User: Which surface of this DNA repair protein does the 92-residue minibinder cover?

Target: MKFNDFLKQHSLREKEILIEGIDEKFTIRQLSMLEQLEIMEKNGIEIQENKDDKISIDFIKKNSNFRKEIILKCLVAPKIDEKTFDNLNQEGLNIIAKVADEILKFTNEVPKQESKGD

Starting binder: SDVEDLMEGGDFSFNPREVINSLKTTLHVVTFAFRQYRKNKKLLKTIKKAAKGVRKFLKKAYKKIKDKKDRKELKELIKDAEKLIKSIKAAQ

Expert: The binder's first helix lies across a largely hydrophobic face that includes the target's Met33, Met40, Phe59 and Phe66, with polar Asn63 and Arg67 alongside. Its second helix meets the target loop running from Ile47 to Ile55. All structures and outcomes here are computed, not measured.

User: The binder's Ala50 grazes the target's Ile47, Gln48 and Glu49. What is the verdict on A50E: tighter, looser or the same?

Expert: Looser, in the prediction. The binder shifts, Glu50 rests against the target's Ile45, and binder Ala33 loses target Ile47. A long, charged side chain probably fits poorly beside this partly hydrophobic, partly acidic loop.

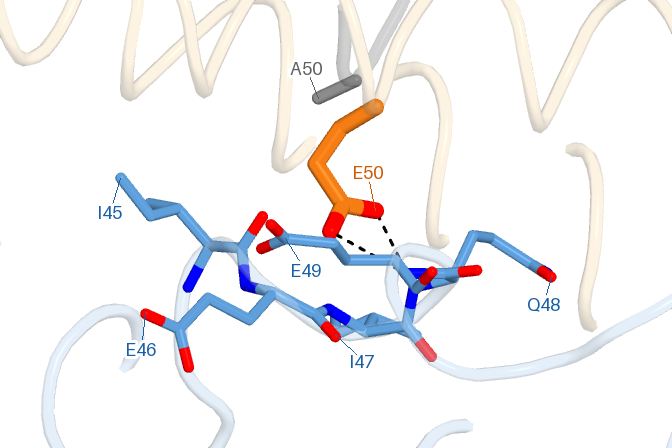
A50E near target Ile45, Ile47 and Glu49, with the old side chain gray, the new one orange and target residues blue. The close-ups each come from a single predicted structure, whose polar contacts are dashed; a bond that most other predictions lack is treated as absent in the text.

User: The binder's own Ile47 only brushes the target's Ile47. Does I47Q strengthen binding?

Expert: Yes, it strengthens predicted binding, and this mutant becomes the current lead. Gln47 makes no lasting target contact, but binder Leu6 now pairs backbones with target Ile55, and binder Met7 packs against Ile55 and Ile57. The benefit seems indirect, perhaps through this N-terminal loop.

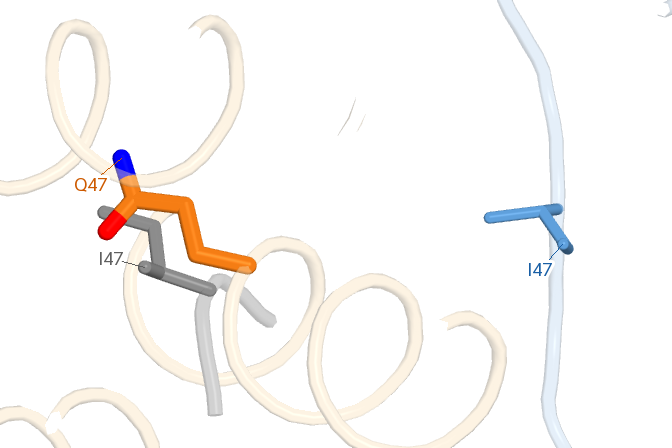
I47Q beside the target's Ile47.

User: Binder Thr26 touches target Ile45 and Phe59 and hydrogen-bonds to Asn63. Does T26I lose or gain affinity relative to the current lead?

Expert: Neither, by prediction, so it is not kept. Ile26 packs against Phe59 and Asn63 without the hydrogen bonds. Added hydrophobic surface may offset the missing hydroxyl.

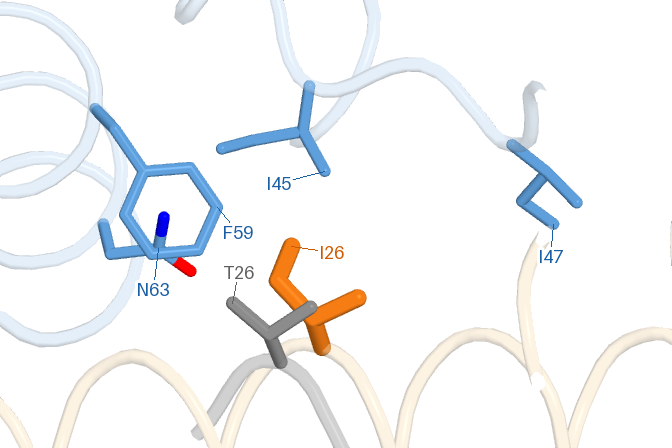
T26I with target Ile45, Ile47, Phe59 and Asn63.

User: Binder Phe12 has no stable contact, Thr26 bonds to target Asn63, and Gly53 skims target residues 47 to 49. Is binding preserved, improved or reduced after F12H, T26I and G53D?

Expert: Greatly reduced, in the model. His12 stays free, Ile26 keeps only Phe59, and Asp53 lies near the target's Glu49. Since T26I alone is neutral, suspicion falls on the other mutations, perhaps on acid meeting acid.

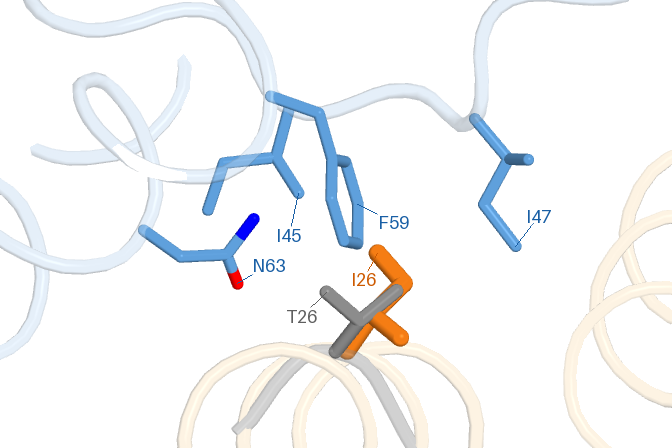
T26I with target Ile45, Ile47, Phe59 and Asn63.

User: Binder Glu18 forms a salt bridge with target Arg67, Val29 touches Met40 and Phe66, and Phe57 lies against Ile47 and residues 53 to 55. Are E18Q, V29I and F57L together deleterious?

Expert: No, they are predicted to be advantageous, and all enter the current lead. Gln18 gives up the salt bridge and Leu57 keeps only Ile55, but Ile29 additionally reaches the target's Gln36 and Ile47. Binder Asp5 also gains a backbone hydrogen bond with target Lys54. Fuller packing at position 29 may help, though this mutant cannot separate the contributions.

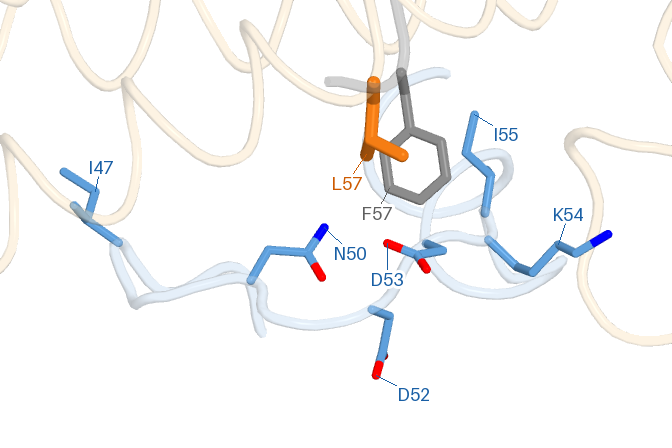
F57L with target Ile47, Asp53, Lys54 and Ile55.

User: Binder Val19 grazes target Ile55 and Ile60, Thr26 contacts Phe59 and Asn63, and Gly53 is just within reach of Asn50. Do V19I, T26I and G53D tighten or loosen the complex?

Expert: They loosen the modelled complex sharply. Ile19 packs against Ile55, Ile26 retains only Phe59, and Asp53 stays near Asn50, while the binder's N-terminal loop loses its backbone bonds to the target. Both G53D mutants fare badly, suggesting that position wants something small and uncharged, but neither isolates it.

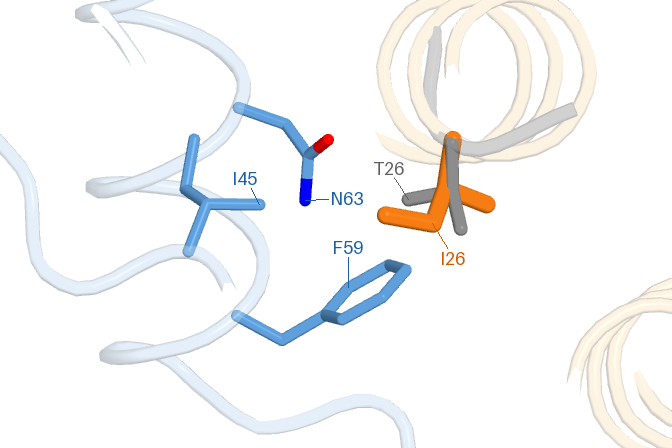
T26I with target Ile45, Phe59 and Asn63.

User: Binder Ile29 sits among target Gln36, Met40, Ile47 and Phe66. Is I29L tighter, looser or the same?

Expert: Looser, as computed. Leu29 loses Ile47 and the backbone hydrogen bond to Gln36. Leucine matches isoleucine in size but branches farther out, so shape appears to matter here.

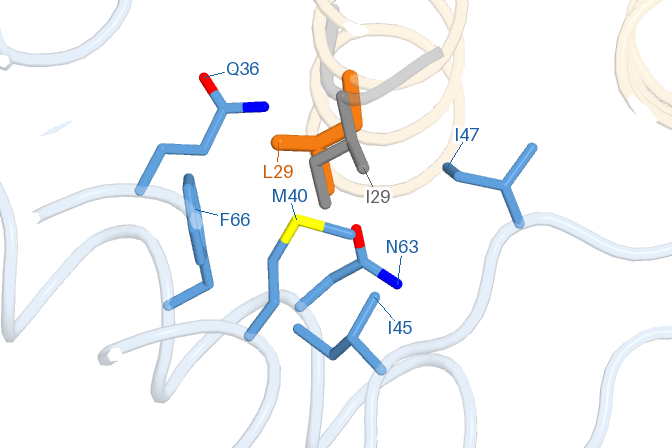
I29L with target Gln36, Met40, Ile47 and Phe66.

User: Binder Asp5 bonds to target Lys54, Lys56 forms a salt bridge with Asp53, and Lys60 bonds to Asp53's backbone. Do D5H, K56Y and K60R strengthen binding?

Expert: No, predicted binding gets much weaker. Arg60 keeps its hydrogen bond, but Tyr56 merely rests against Asp53, His5 makes no lasting contact, and the binder's N-terminal loop leaves Ile55. Either the missing salt bridge or the released loop could be responsible.

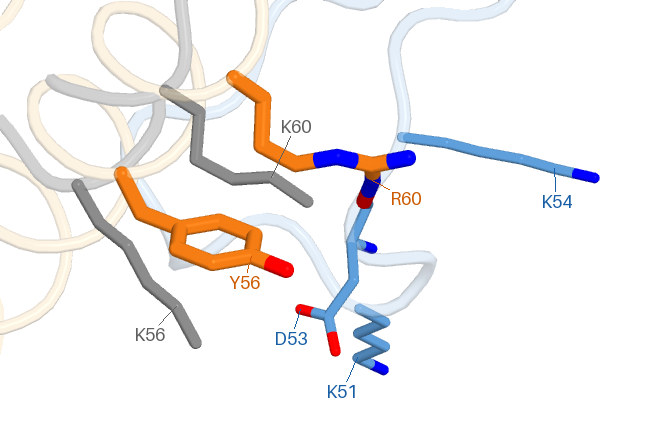
K56Y and K60R with target Lys51, Asp53 and Lys54.

User: Binder Thr25 touches target Asn63 and Phe66 and hydrogen-bonds to Arg67. Ala33 brushes Met33, Gln36 and Ile47, and Lys60 bonds to Asp53. Do T25V, A33G and K60F lose or gain affinity?

Expert: They lose a great deal of predicted affinity. Val25 packs as before but cannot bond to Arg67, Gly33 loses contact, and Phe60 only grazes Ile55. Lost polar contacts and glycine's tendency to destabilize helices are both plausible causes.

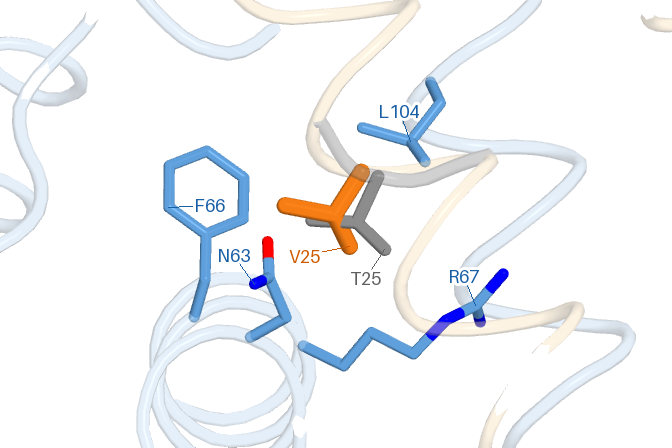
T25V with target Asn63, Phe66, Arg67 and Leu104.

User: Binder Asp5 has that backbone hydrogen bond with target Lys54. Is binding preserved, improved or reduced with D5T alone?

Expert: Strongly reduced, in the prediction. Thr5 has no stable contact, and binder residues 6 to 8 lose their hold on target Ile55. Aspartate may help position the loop, perhaps by attraction to the lysine, which would also fit the D5H mutant.

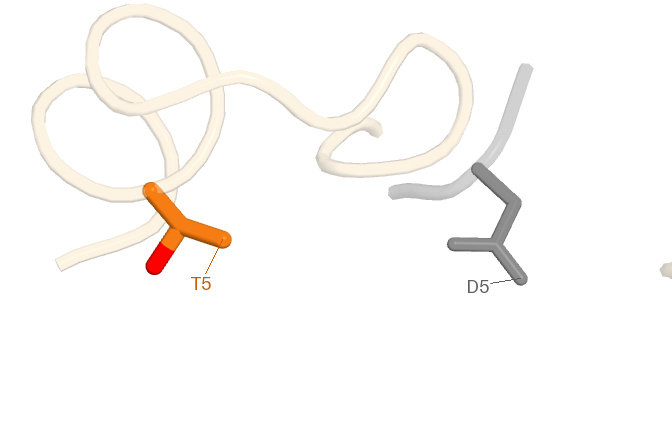
D5T, with the old binder laid onto the new pose and no target residue close enough to draw.

User: Binder Val19 lightly touches target Ile55 and Ile60. Is V19M deleterious?

Expert: Yes, severely so in the model. Met19 packs against Ile55, but the binder's N-terminal loop loses its backbone bonds to Lys54 and Ile55. The long side chain may compete with that loop for space.

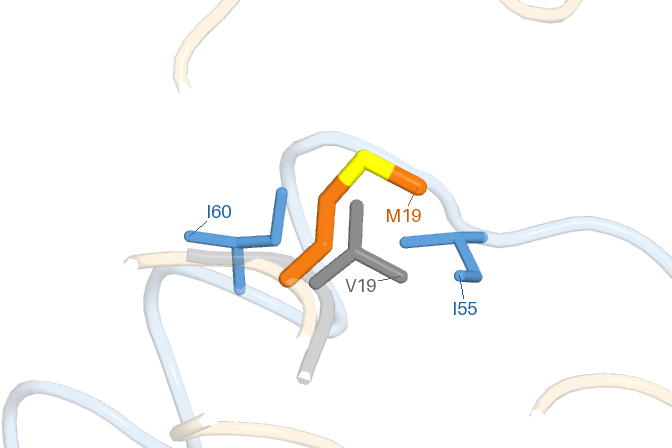
V19M with target Ile55 and Ile60.

User: Binder Met7 lies against target Ile55 and Ile60, Thr26 against Phe59 and Asn63, and Gln36 against Met33. Do M7D, T26W and Q36M tighten or loosen the complex?

Expert: They loosen the computed complex. Trp26 adds the target's Ile45 and Ile47, and Met36 adds Leu37, but Asp7 makes no lasting contact and the loop's backbone pairing disappears. Putting a charge where methionine met isoleucines may outweigh the extra packing.

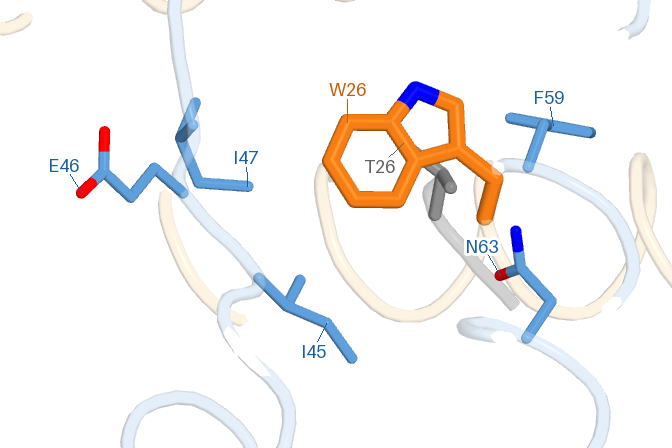
T26W with target Ile45, Ile47, Phe59 and Asn63.

User: Binder Glu8 touches target Lys54 and Ser56 and pairs backbones with Ile55. Is E8D tighter, looser or the same?

Expert: Looser, by prediction. Asp8 loses those contacts, and binder residues 5 to 7 let go of Lys54 and Ile55. The charge is unchanged, so side-chain length or backbone preference probably matters.

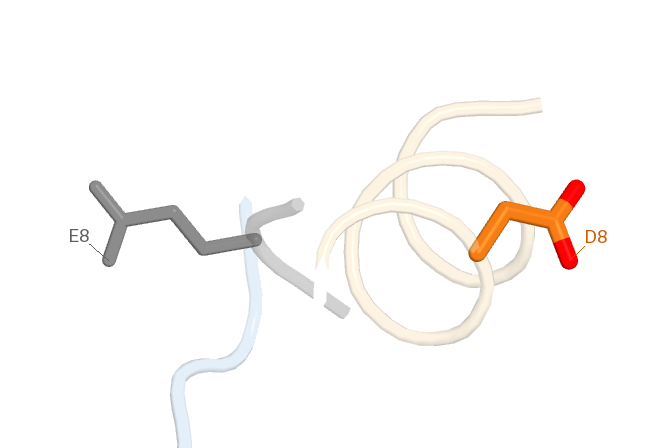
E8D, with the old binder laid onto the new pose and no target residue near enough to show.

User: Binder Ser22 nestles against target Phe59, Ile60 and Asn63, Thr31 touches Asn108, and Arg35 bonds to Asn108's backbone. Do S22I, T31Y and R35S strengthen binding?

Expert: No, predicted binding is far weaker. The model cannot place this binder reliably, so there are no new contacts to explain the result. Crowding at position 22 is only a guess.

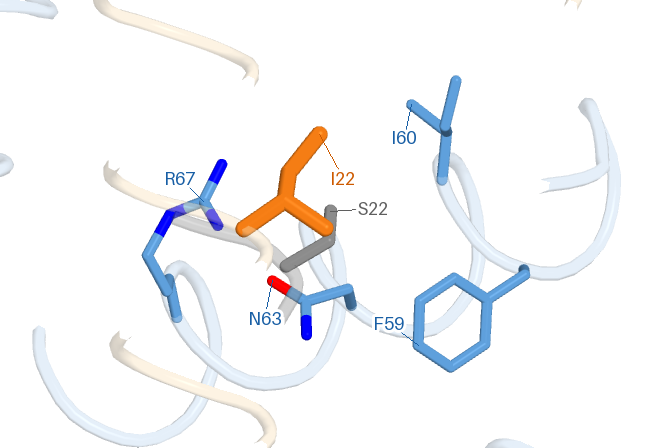
S22I with target Phe59, Ile60, Asn63 and Arg67.

User: Binder Glu8 pairs with target Ile55, Phe32 covers Ser32, Met33, Gln36 and Thr107, and Leu57 touches Ile55. Do E8D, F32M and L57R lose or gain affinity?

Expert: They lose predicted affinity. Met32 drops Ser32, and Arg57 adds Asp53, Phe59 and a bond to Lys54's backbone, but Asp8 and its loop come away. E8D alone causes a comparable loss, so the other mutations are hard to judge.

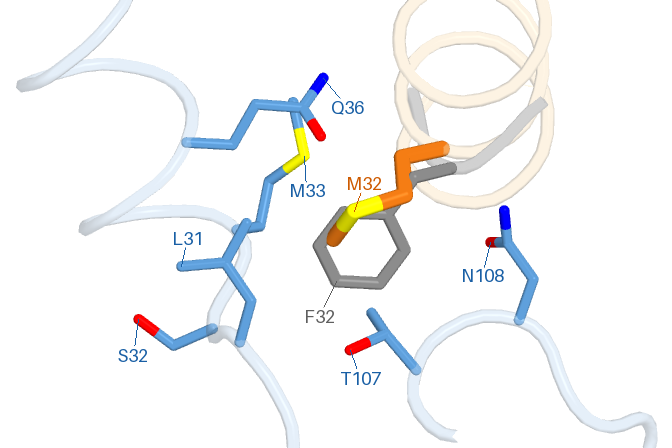
F32M with target Ser32, Met33, Gln36 and Thr107.

User: Binder Ile29 contacts target Gln36, Met40, Ile47 and Phe66. Is binding preserved, improved or reduced by the reversion I29V?

Expert: Reduced, in the model. Val29 keeps only Met40 and Phe66. This isolates a benefit of isoleucine in the current lead: valine seems too short, and leucine differently shaped.

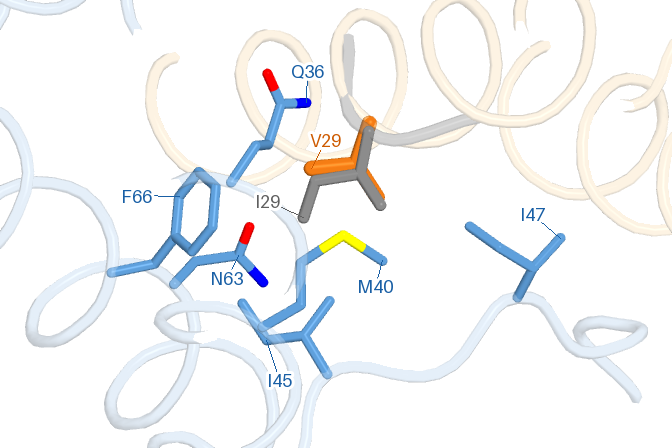
I29V with target Gln36, Met40, Ile47 and Phe66.

User: Binder Leu23 packs against target Ile55 and Phe59, Thr25 bonds to Arg67, and Leu57 touches Ile55. Are L23E, T25V and L57A deleterious?

Expert: Yes, highly deleterious as computed. Glu23 keeps only Phe59, Val25 loses the hydrogen bond, and Ala57 no longer reaches the target. The binder's N-terminal loop also releases Ile55. Stripping hydrophobic cover from Ile55 probably contributes, though no mutation is isolated.

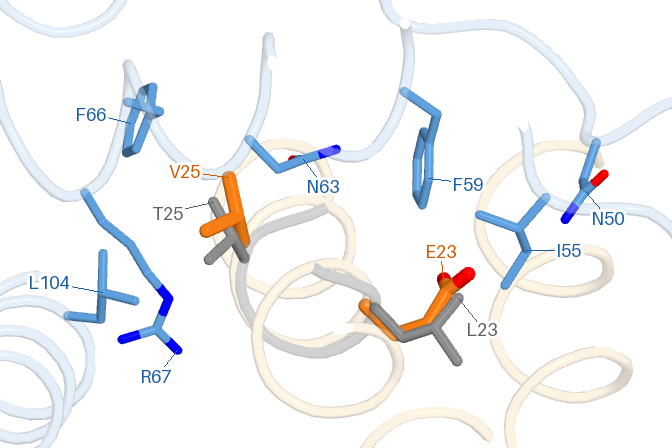
T25V and L23E with target Ile55, Phe59, Asn63, Phe66 and Arg67.

User: Binder Arg17 has no stable contact, Val19 grazes target Ile55 and Ile60, and Thr26 meets Phe59 and Asn63. Do R17Q, V19I and T26I tighten or loosen the complex?

Expert: They tighten the modelled complex, and all are kept. Gln17 stays free, Ile19 packs against both isoleucines, and Ile26 retains Phe59 and a backbone bond to Asn63. Binder Val30 gains target Ile47. Compact hydrophobic packing may explain the gain. V19I and T26I fare badly with G53D in place of R17Q, which casts further suspicion on G53D, though R17Q could also be helping.

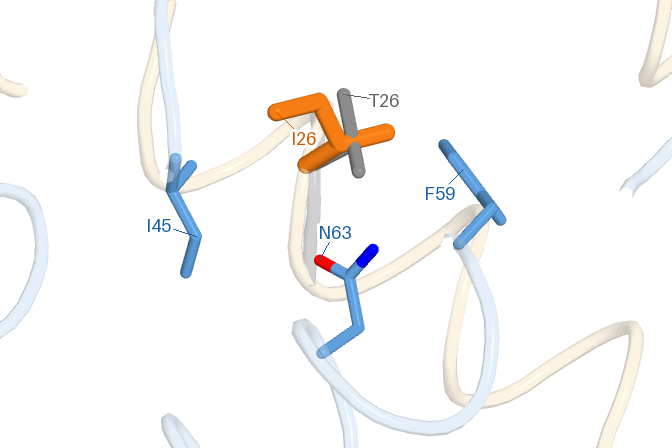
T26I with target Ile45, Phe59 and Asn63.

User: Which design is best overall?

Expert: That mutant, which carries R17Q, E18Q, V19I, T26I, V29I, I47Q and F57L. Its predicted binding is far better than the starting binder's, and its interface is modelled with confidence.

Final binder: SDVEDLMEGGDFSFNPQQIINSLKTILHIVTFAFRQYRKNKKLLKTQKKAAKGVRKLLKKAYKKIKDKKDRKELKELIKDAEKLIKSIKAAQ

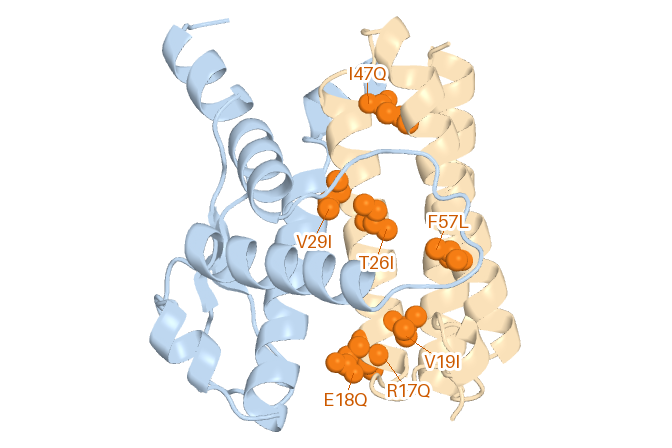
The final complex, with the target pale blue, the binder pale orange and side chains that differ from the start as orange spheres.

User: What does this target want from a binder?

Expert: The predictions favor hydrophobic side chains of the proper shape along the first helix. Isoleucine at binder position 29, facing target Met40, Ile47 and Phe66, has the clearest support. Binder Ile19, Leu23, Ile26 and Leu57 cover the target's Ile55, Phe59 and Ile60, while Phe32 lies against Met33.

They also favor an N-terminal loop that pairs backbones with target Ile55, with Asp5, Glu8 and a hydrophobic residue at position 7. Many weaker mutants lose this pairing. On evidence from combined mutations only, it seems best to keep the binder's Ser22 small, Thr25 bonded to target Arg67, Arg35 near Asn108, and Lys56 and Lys60 near Asp53.

The predictions disfavor glutamate at binder position 50, methionine at 19, leucine or valine at 29, threonine at 5 and aspartate at 8, and probably acidic residues at 7, 23 and 53.